How can a small protein recognize a helical surface crowded with charges of both signs? Covering a charged group strips away its water, a cost that new interactions must repay. This is the problem posed by a site on a hemerythrin-like domain-containing protein from Actinomycetes, approached here with a 63-residue minibinder. All structures and effects on binding are a prediction model's estimates, presumably sensible but never measured.

The target sequence: MPKDVIELITADHREVEKLFDRLQAGGADRVAVLDRVGALLVAHSRAEEERVYPVVAKRAPGEKDQVAHSEDEHEQAEGLIRRLQATDPGSEKFDSLVTELVEAVRHHVETEESEVLPALREAVDSKQLHELGGKFRERREEALAEAEREAAERRRGGEPTKDELYRQAQEAEISGRSSMTKQELADTLEHQG

The starting binder: MSEEQKEILLEAVKQELKEAEERYLKKKAMHAAGEIEDYFYQLAKARFQKVAKEYADLQKEFA

Backbone model:
């Protein structure tokens, strides 16, 4: 039987924890580890926001405000990742930002596993949990491939990534941006300005 | 840190500040309307205040 969505989300949390341990260890591969955990966090967050959190908000409405806050925590973690990527990996500032990222994500994971995921389990049956697992996995793998391409492009410099274009479209309040391809986002933003 | 790296970091934090302010103001309006529990409003407020301080501190450090 394929894994349900709670098993998949929890597995990602354990993988993030392993990557954080490597990041805090301070080895020569810190930049690569940061890129890896950043890609994983973005992909995990997009899949939760698009496939899981709406079900929690609808089927466990007492969790609606917590789910909205959980989305804010995703944004916070992504912001810390961007700061880290702009900071010298050998500096004290980098070390302080790693500590902050780890603590922010740990707090998010603790709340999710102790409150949000149990509420989802109570609100839907086992068949629905497995169905959500499939939808989460599909979106996560799509987002992970994009995030990893974006990390590779950042190392080469140059043209904006889809995630960067999505953020620009979000600031411009462009309707339908979540269903657009990178090229559609770029084309829309170009005609807007 | 190079001048370019300083500018990139300041812009990243400035963007975070914009995002935190938008969330805070939205939740402040919801709180005034009785549409959100005080707990979540206070979290958004605290986040906004924290990022605002971080941005100001970086501007001073890089001045």
């Amino acid at each position: 039987m394929p894994k349900d969505v709670i098993e998949l989300i929890t597995a990602d949390h354990r993988e993030v924890e392993k990557l954080f341990d490597r990041l805090q260890a301070g080895g020569a591969d810190r930049v690569a580890v940061l890129d890896r955990v950043g890609a994983l966090l973005v992909a995990h967050s997009r899949a939760e926001e698009e496939r899981v959190y709406p079900v929690v908000a609808k089927r466990a409405p007492g969790e609606k405000d917590q789910v909205a806050h959980s989305e804010d925590e995703h944004e916070q973690a992504e912001g810390l990742i961007r700061r880290l990527q702009a900071t010298d990996p050998g500096s004290e500032k980098f070390d302080s930002l790693v500590t902050e990222l780890v603590e922010a994500v740990r707090h998010h994971v603790e709340t999710e596993e102790s409150e949000v995921l149990p509420a989802l389990r109570e609100a839907v049956d086992s068949k629905q949990l497995h169905e959500l697992g499939g939808k989460f996995r599909e979106r996560r793998e799509e987002a992970l491939a994009e995030a990893e391409r974006e990390a590779a492009e950042r190392r080469r410099g140059g043209e904006p990534t889809k995630d960067e274009l999505y953020r620009q479209a979000q600031e411009a309040e462009i309707s339908g941006r979540s269903s657009m391809t990178k090229q559609e986002l770029a084309d829309t933003l170009e005609h807007q300005g | 840190m190079s001048e370019e790296q300083k500018e990139i970091l300041l812009e990243a934090v400035k963007q975070e500040l914009k995002e935190a302010e938008e969330r805070y103001l939205k939740k402040k309006a919801m709180h005034a309307a009785g549409e959100i529990e005080d707990y979540f409003y206070q979290l958004a407020k605290a986040r906004f205040q924290k990022v605002a301080k971080e941005y100001a501190d970086l501007q001073k450090e890089f001045a």

The binder's first helix runs along the target from Asp72 to Ala86, while its second makes contacts from Asp65 to Glu100. Each mutant is built from and compared with the current lead, initially the starting binder.

Glu19→His replaces a first-helix acid that lies against the target's Glu75, despite their like charges. The result is a large predicted loss. His19 hydrogen-bonds to Glu75, but the binder shifts and its Lys27 loses a salt bridge to the target's Asp72. Removing an apparent repulsion may therefore cost more elsewhere than it gains locally.

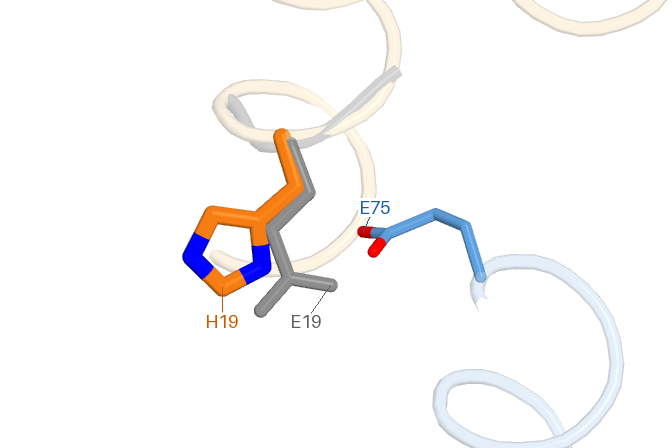
Glu19→His beside target Glu75, with the old binder laid onto the new pose, the old side chain gray, the new one orange and the target's residues blue. Throughout, dashed lines are the polar contacts of just the one model drawn; only those that persist from model to model count as bonds in the text.

Gln15→Phe alters a first-helix residue with no steady target contact. Predicted affinity is essentially unchanged, and the substitution is not kept. The ring rests on the target's Arg82, a contact that seems to bring little net benefit.

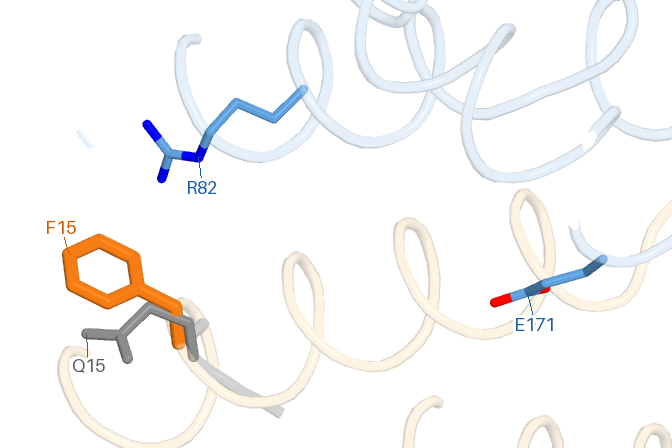
Gln15→Phe with target Arg82 and Glu171.

Gln15→His puts a smaller, more polar ring at the same unengaged position. This mutant ties with the current lead in silico and is also set aside. Histidine only grazes the target's Arg82, probably too lightly to matter.

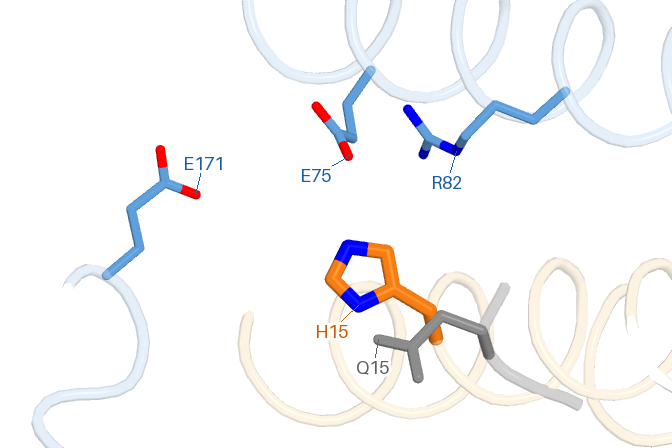
Gln15→His with target Glu75, Arg82 and Glu171.

Glu54→Arg reverses a second-helix charge that pairs with the target's Arg83 and sits near its Glu100. The substitution is predicted to impair binding. Arg54 finds no steady partner, not even Glu100, and the binder adopts a different pose. The bridge to Arg83 probably helps to position it.

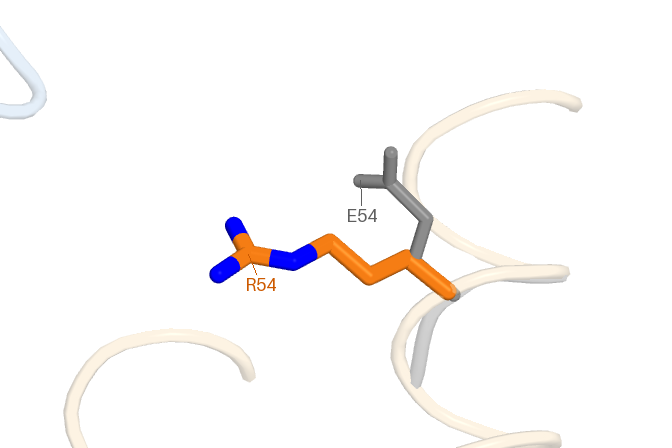
Glu54→Arg, with the old binder laid onto the new pose.

Lys14→Leu, Gln15→Phe and Glu54→Asp together change two first-helix residues without steady contacts and shorten the acid that pairs with the target's Arg83. Predicted affinity falls sharply. The binder sits differently, with Phe15 against the target's Arg82 and neither Leu14 nor Asp54 steadily engaged. Aspartate may be too short to keep the bridge, although this mutant does not isolate its effect.

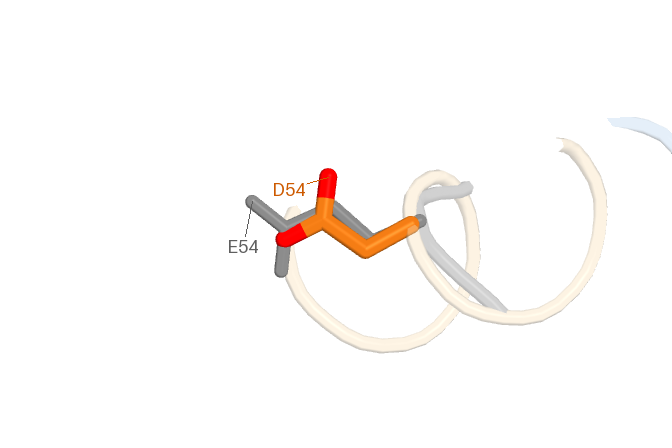
Glu54→Asp, with the old binder superimposed on the new pose.

Phe40→Arg, Arg47→His and Glu61→Tyr all lie on the second helix. Phe40 covers the target's Asp65, Gln66 and His69; Arg47 leans on its Gln76, near Arg83; and Glu61 pairs with its Lys93. The mutant is far inferior by the score. It cannot be placed reliably on the target, so its contacts are unknown. Losing both the ring at position 40 and a salt bridge is a plausible cause.

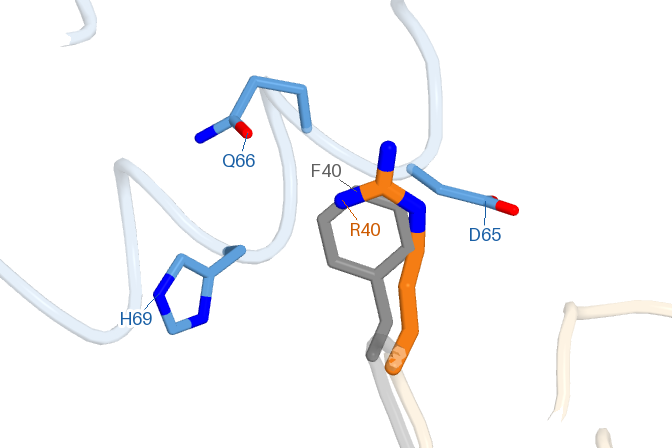
Phe40→Arg laid onto the earlier pose, with target Asp65, Gln66 and His69.

Gln15→Arg introduces a positive charge where glutamine has no steady partner. Predicted binding stays about level, and the current lead stands. Arg15 lies against the target's like-charged Arg82, while the binder's Glu16 gains a hydrogen bond to the backbone of target Leu80. The added contacts and the repulsion may roughly cancel.

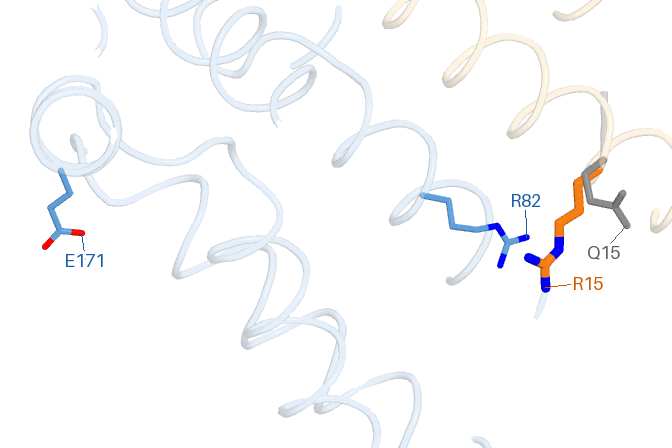
Gln15→Arg with target Arg82 and Glu171.

Leu58→Phe enlarges a second-helix residue that just brushes the target's Lys93. The mutant underperforms in silico. Phenylalanine makes fuller contact with Lys93, so the contacts alone do not explain the loss.

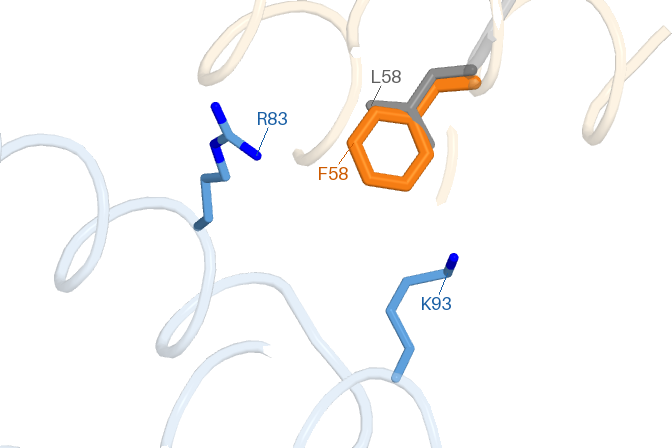
Leu58→Phe with target Arg83 and Lys93.

Ile8→Met, Val13→Trp and Arg47→Gln span both helices, replacing residues that touch the target's Ala86, Arg83 and Gln76, respectively. Together they are predicted to impair binding severely. No dependable pose emerges. Tryptophan might crowd Arg83 where valine fits, but the three effects cannot be separated.

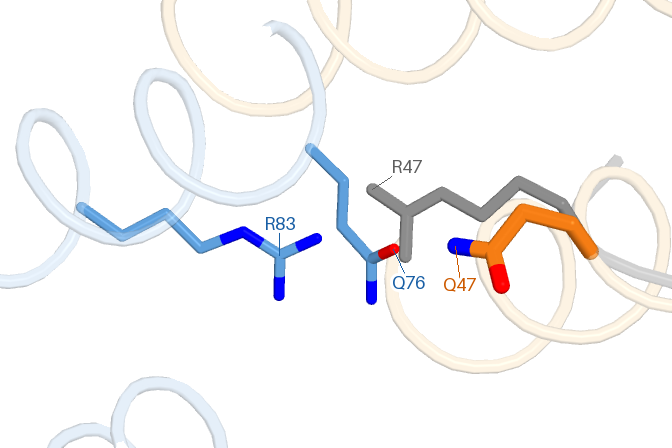
Arg47→Gln laid onto the earlier pose, with target Gln76 and Arg83.

Phe40→Tyr adds a hydroxyl to the ring lying over the target's Asp65, Gln66 and His69. Predicted affinity rises, and this mutant becomes the current lead. Tyr40 keeps that packing and hydrogen-bonds to Gln66. Nearby, the backbone of the binder's Glu37 gains a hydrogen bond to Asp65, although the two acids now lie close. Tyrosine probably suits this polar patch because it offers a bonding partner while preserving the flat aromatic surface.

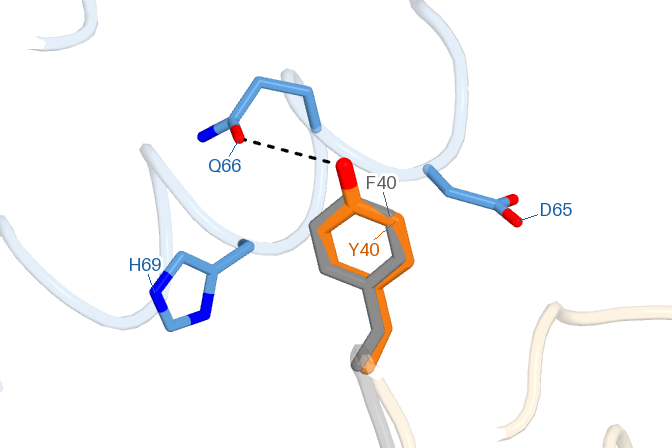
Phe40→Tyr with target Asp65, Gln66 and His69.

Gln15→Phe is now made alongside Tyr40, again replacing a glutamine without steady contacts. This time there is a predicted loss. Phe15 meets the target's Arg82 as before, but the binder's Glu19 no longer rests on target Glu75, and its Glu37 loses the backbone bond to Asp65. A substitution that is neutral in one background can apparently disturb the fit in another.

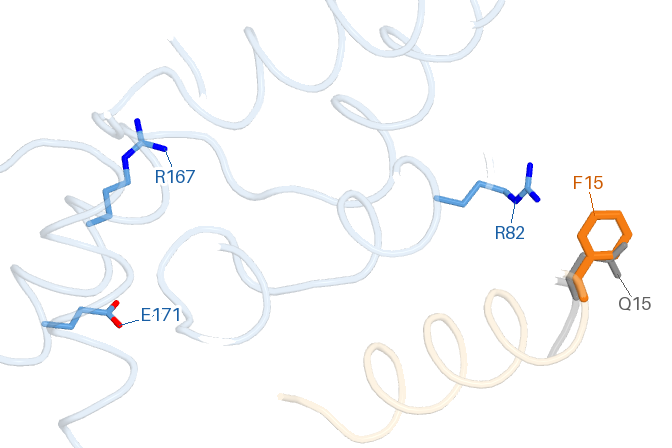
Gln15→Phe with target Arg82, Arg167 and Glu171.

Glu16→Asp, Lys18→Asn and Glu54→Arg come as a set. On the first helix, Glu16 lies over the target's Gly79 and, like Glu54, pairs with its Arg83; Lys18 has no steady contact. The mutant underperforms by a wide margin in silico. Its placement is uncertain, plausibly because both acidic partners of Arg83 are altered at once.

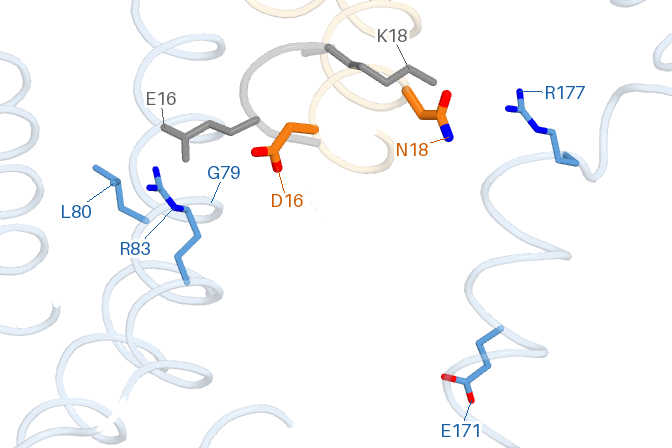
Glu16→Asp and Lys18→Asn, with target residues including Gly79, Leu80 and Arg83.

Ile8→Trp puts a large ring early in the first helix, where isoleucine touches the target's Ala86. Predicted affinity hardly moves, and isoleucine stays. For all its bulk, tryptophan only skims Ala86, suggesting that this peripheral contact contributes little.

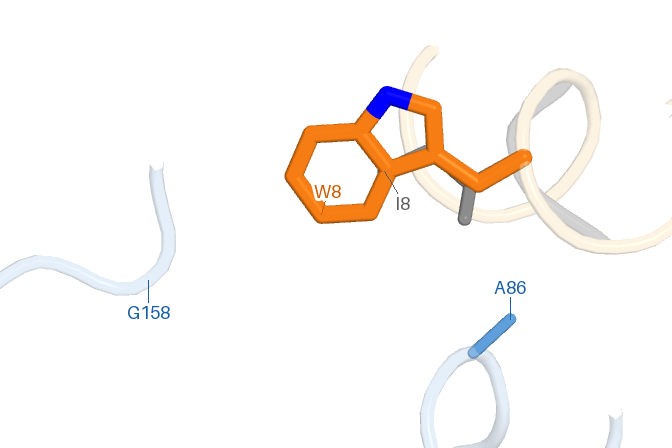
Ile8→Trp with target Ala86 and Gly158.

Glu7→Lys, Ala12→Val and Arg47→Ser replace two first-helix residues lacking steady contacts and the arginine resting on the target's Gln76. The mutant is superior by the score and becomes the current lead, carrying all three forward with Tyr40. Val12 nestles against the target's Arg82 and Arg83, Ser47 hydrogen-bonds to Gln76, and Lys7 remains unengaged. Meanwhile, the binder's Ile8 leaves Ala86, and its Arg23 loses a salt bridge to Asp72. Valine may suit the nonpolar stems of the arginines, and serine the glutamine amide, but no single substitution can be credited.

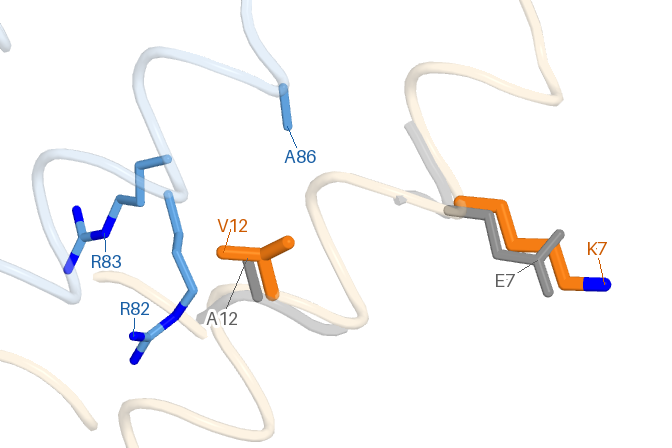
Ala12→Val and Glu7→Lys with target Arg82, Arg83 and Ala86.

Leu9→Trp, Glu16→Leu and Glu19→Arg remodel the first helix. In the current lead, Leu9 touches the target's Arg83 and Ala86, Glu16 covers its Gly79 and pairs with Arg83, and Glu19 lies against its Glu75 while pairing with Arg82. A steep predicted loss follows. Trp9 reaches as far as target Lys93, Leu16 contacts Gly79 and both arginines, and Arg19 bridges to target Glu75 and Glu78, though near target Arg46. However, the old salt bridges are gone, the binder's Val12 and Val13 lose Arg83, and Tyr40 loses its bond to Gln66. The new contacts seem a poor exchange for these.

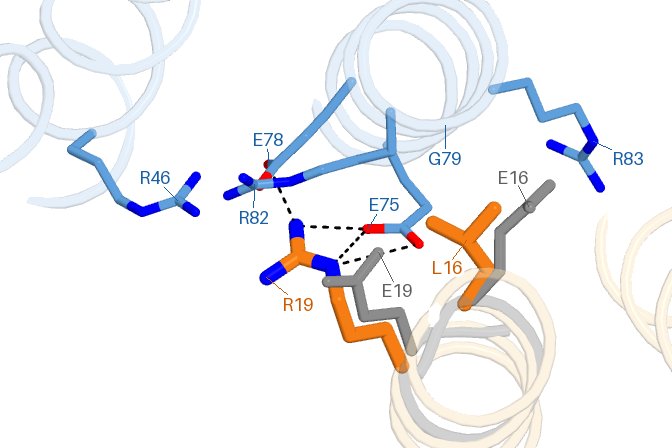
Glu16→Leu and Glu19→Arg with target Arg46, Glu75, Glu78, Gly79, Arg82 and Arg83, the old binder laid onto the new pose.

Glu16→Arg, made alone, reverses the charge that lies over the target's Gly79 and pairs with its Arg83. It is predicted to impair binding greatly. No reliable pose is found, probably because a salt bridge gives way to repulsion between two arginines.

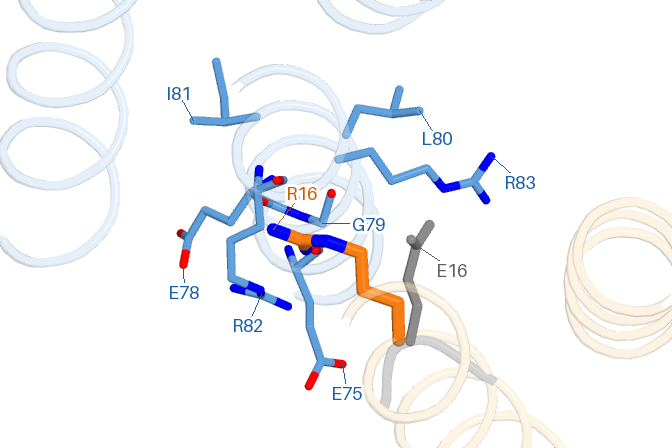
Glu16→Arg laid onto the earlier pose, with target residues including Gly79, Arg82 and Arg83.

The best design overall carries Glu7→Lys, Ala12→Val, Phe40→Tyr and Arg47→Ser. It far outperforms the starting binder in silico, and its interface is predicted with confidence.

Its sequence: MSEEQKKILLEVVKQELKEAEERYLKKKAMHAAGEIEDYYYQLAKASFQKVAKEYADLQKEFA

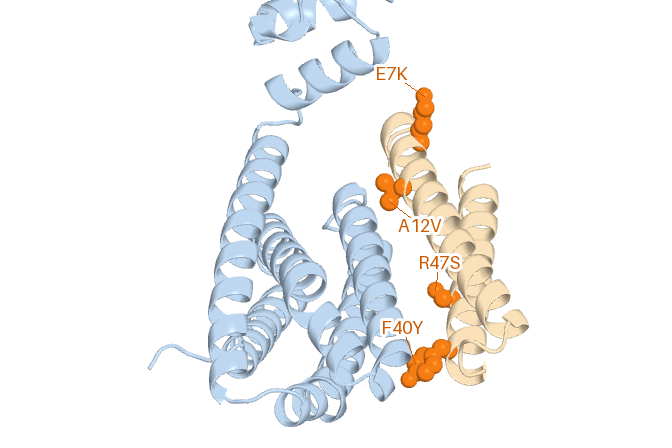
The final complex, with the target pale blue, the binder pale orange and the side chains that differ from the start as orange spheres.

The predictions favor a binder that surrounds the target's Arg83, with glutamates at positions 16 and 54 to meet its charge and the aliphatic Leu9, Val12 and Val13 packed alongside. They favor tyrosine at position 40 over the target's Asp65, Gln66 and His69, and glutamate at 19, which pairs with Arg82 despite the nearby Glu75. Serine at 47 offers a hydrogen bond to target Gln76, though it is supported, like Val12, only as part of a combination. The binder's Arg23, Lys27, Lys50 and Glu61 complete the charge pattern, pairing with target Glu75, Asp72, Glu100 and Lys93, respectively.

The same predictions argue against reversing the charge at binder position 16 or 54 and, less directly, against shortening either acid. They also discourage replacing Glu19 merely because a like charge is near. Larger side chains at positions 8, 15 and 58 bring no predicted gain and sometimes a loss, even when they touch more of the target.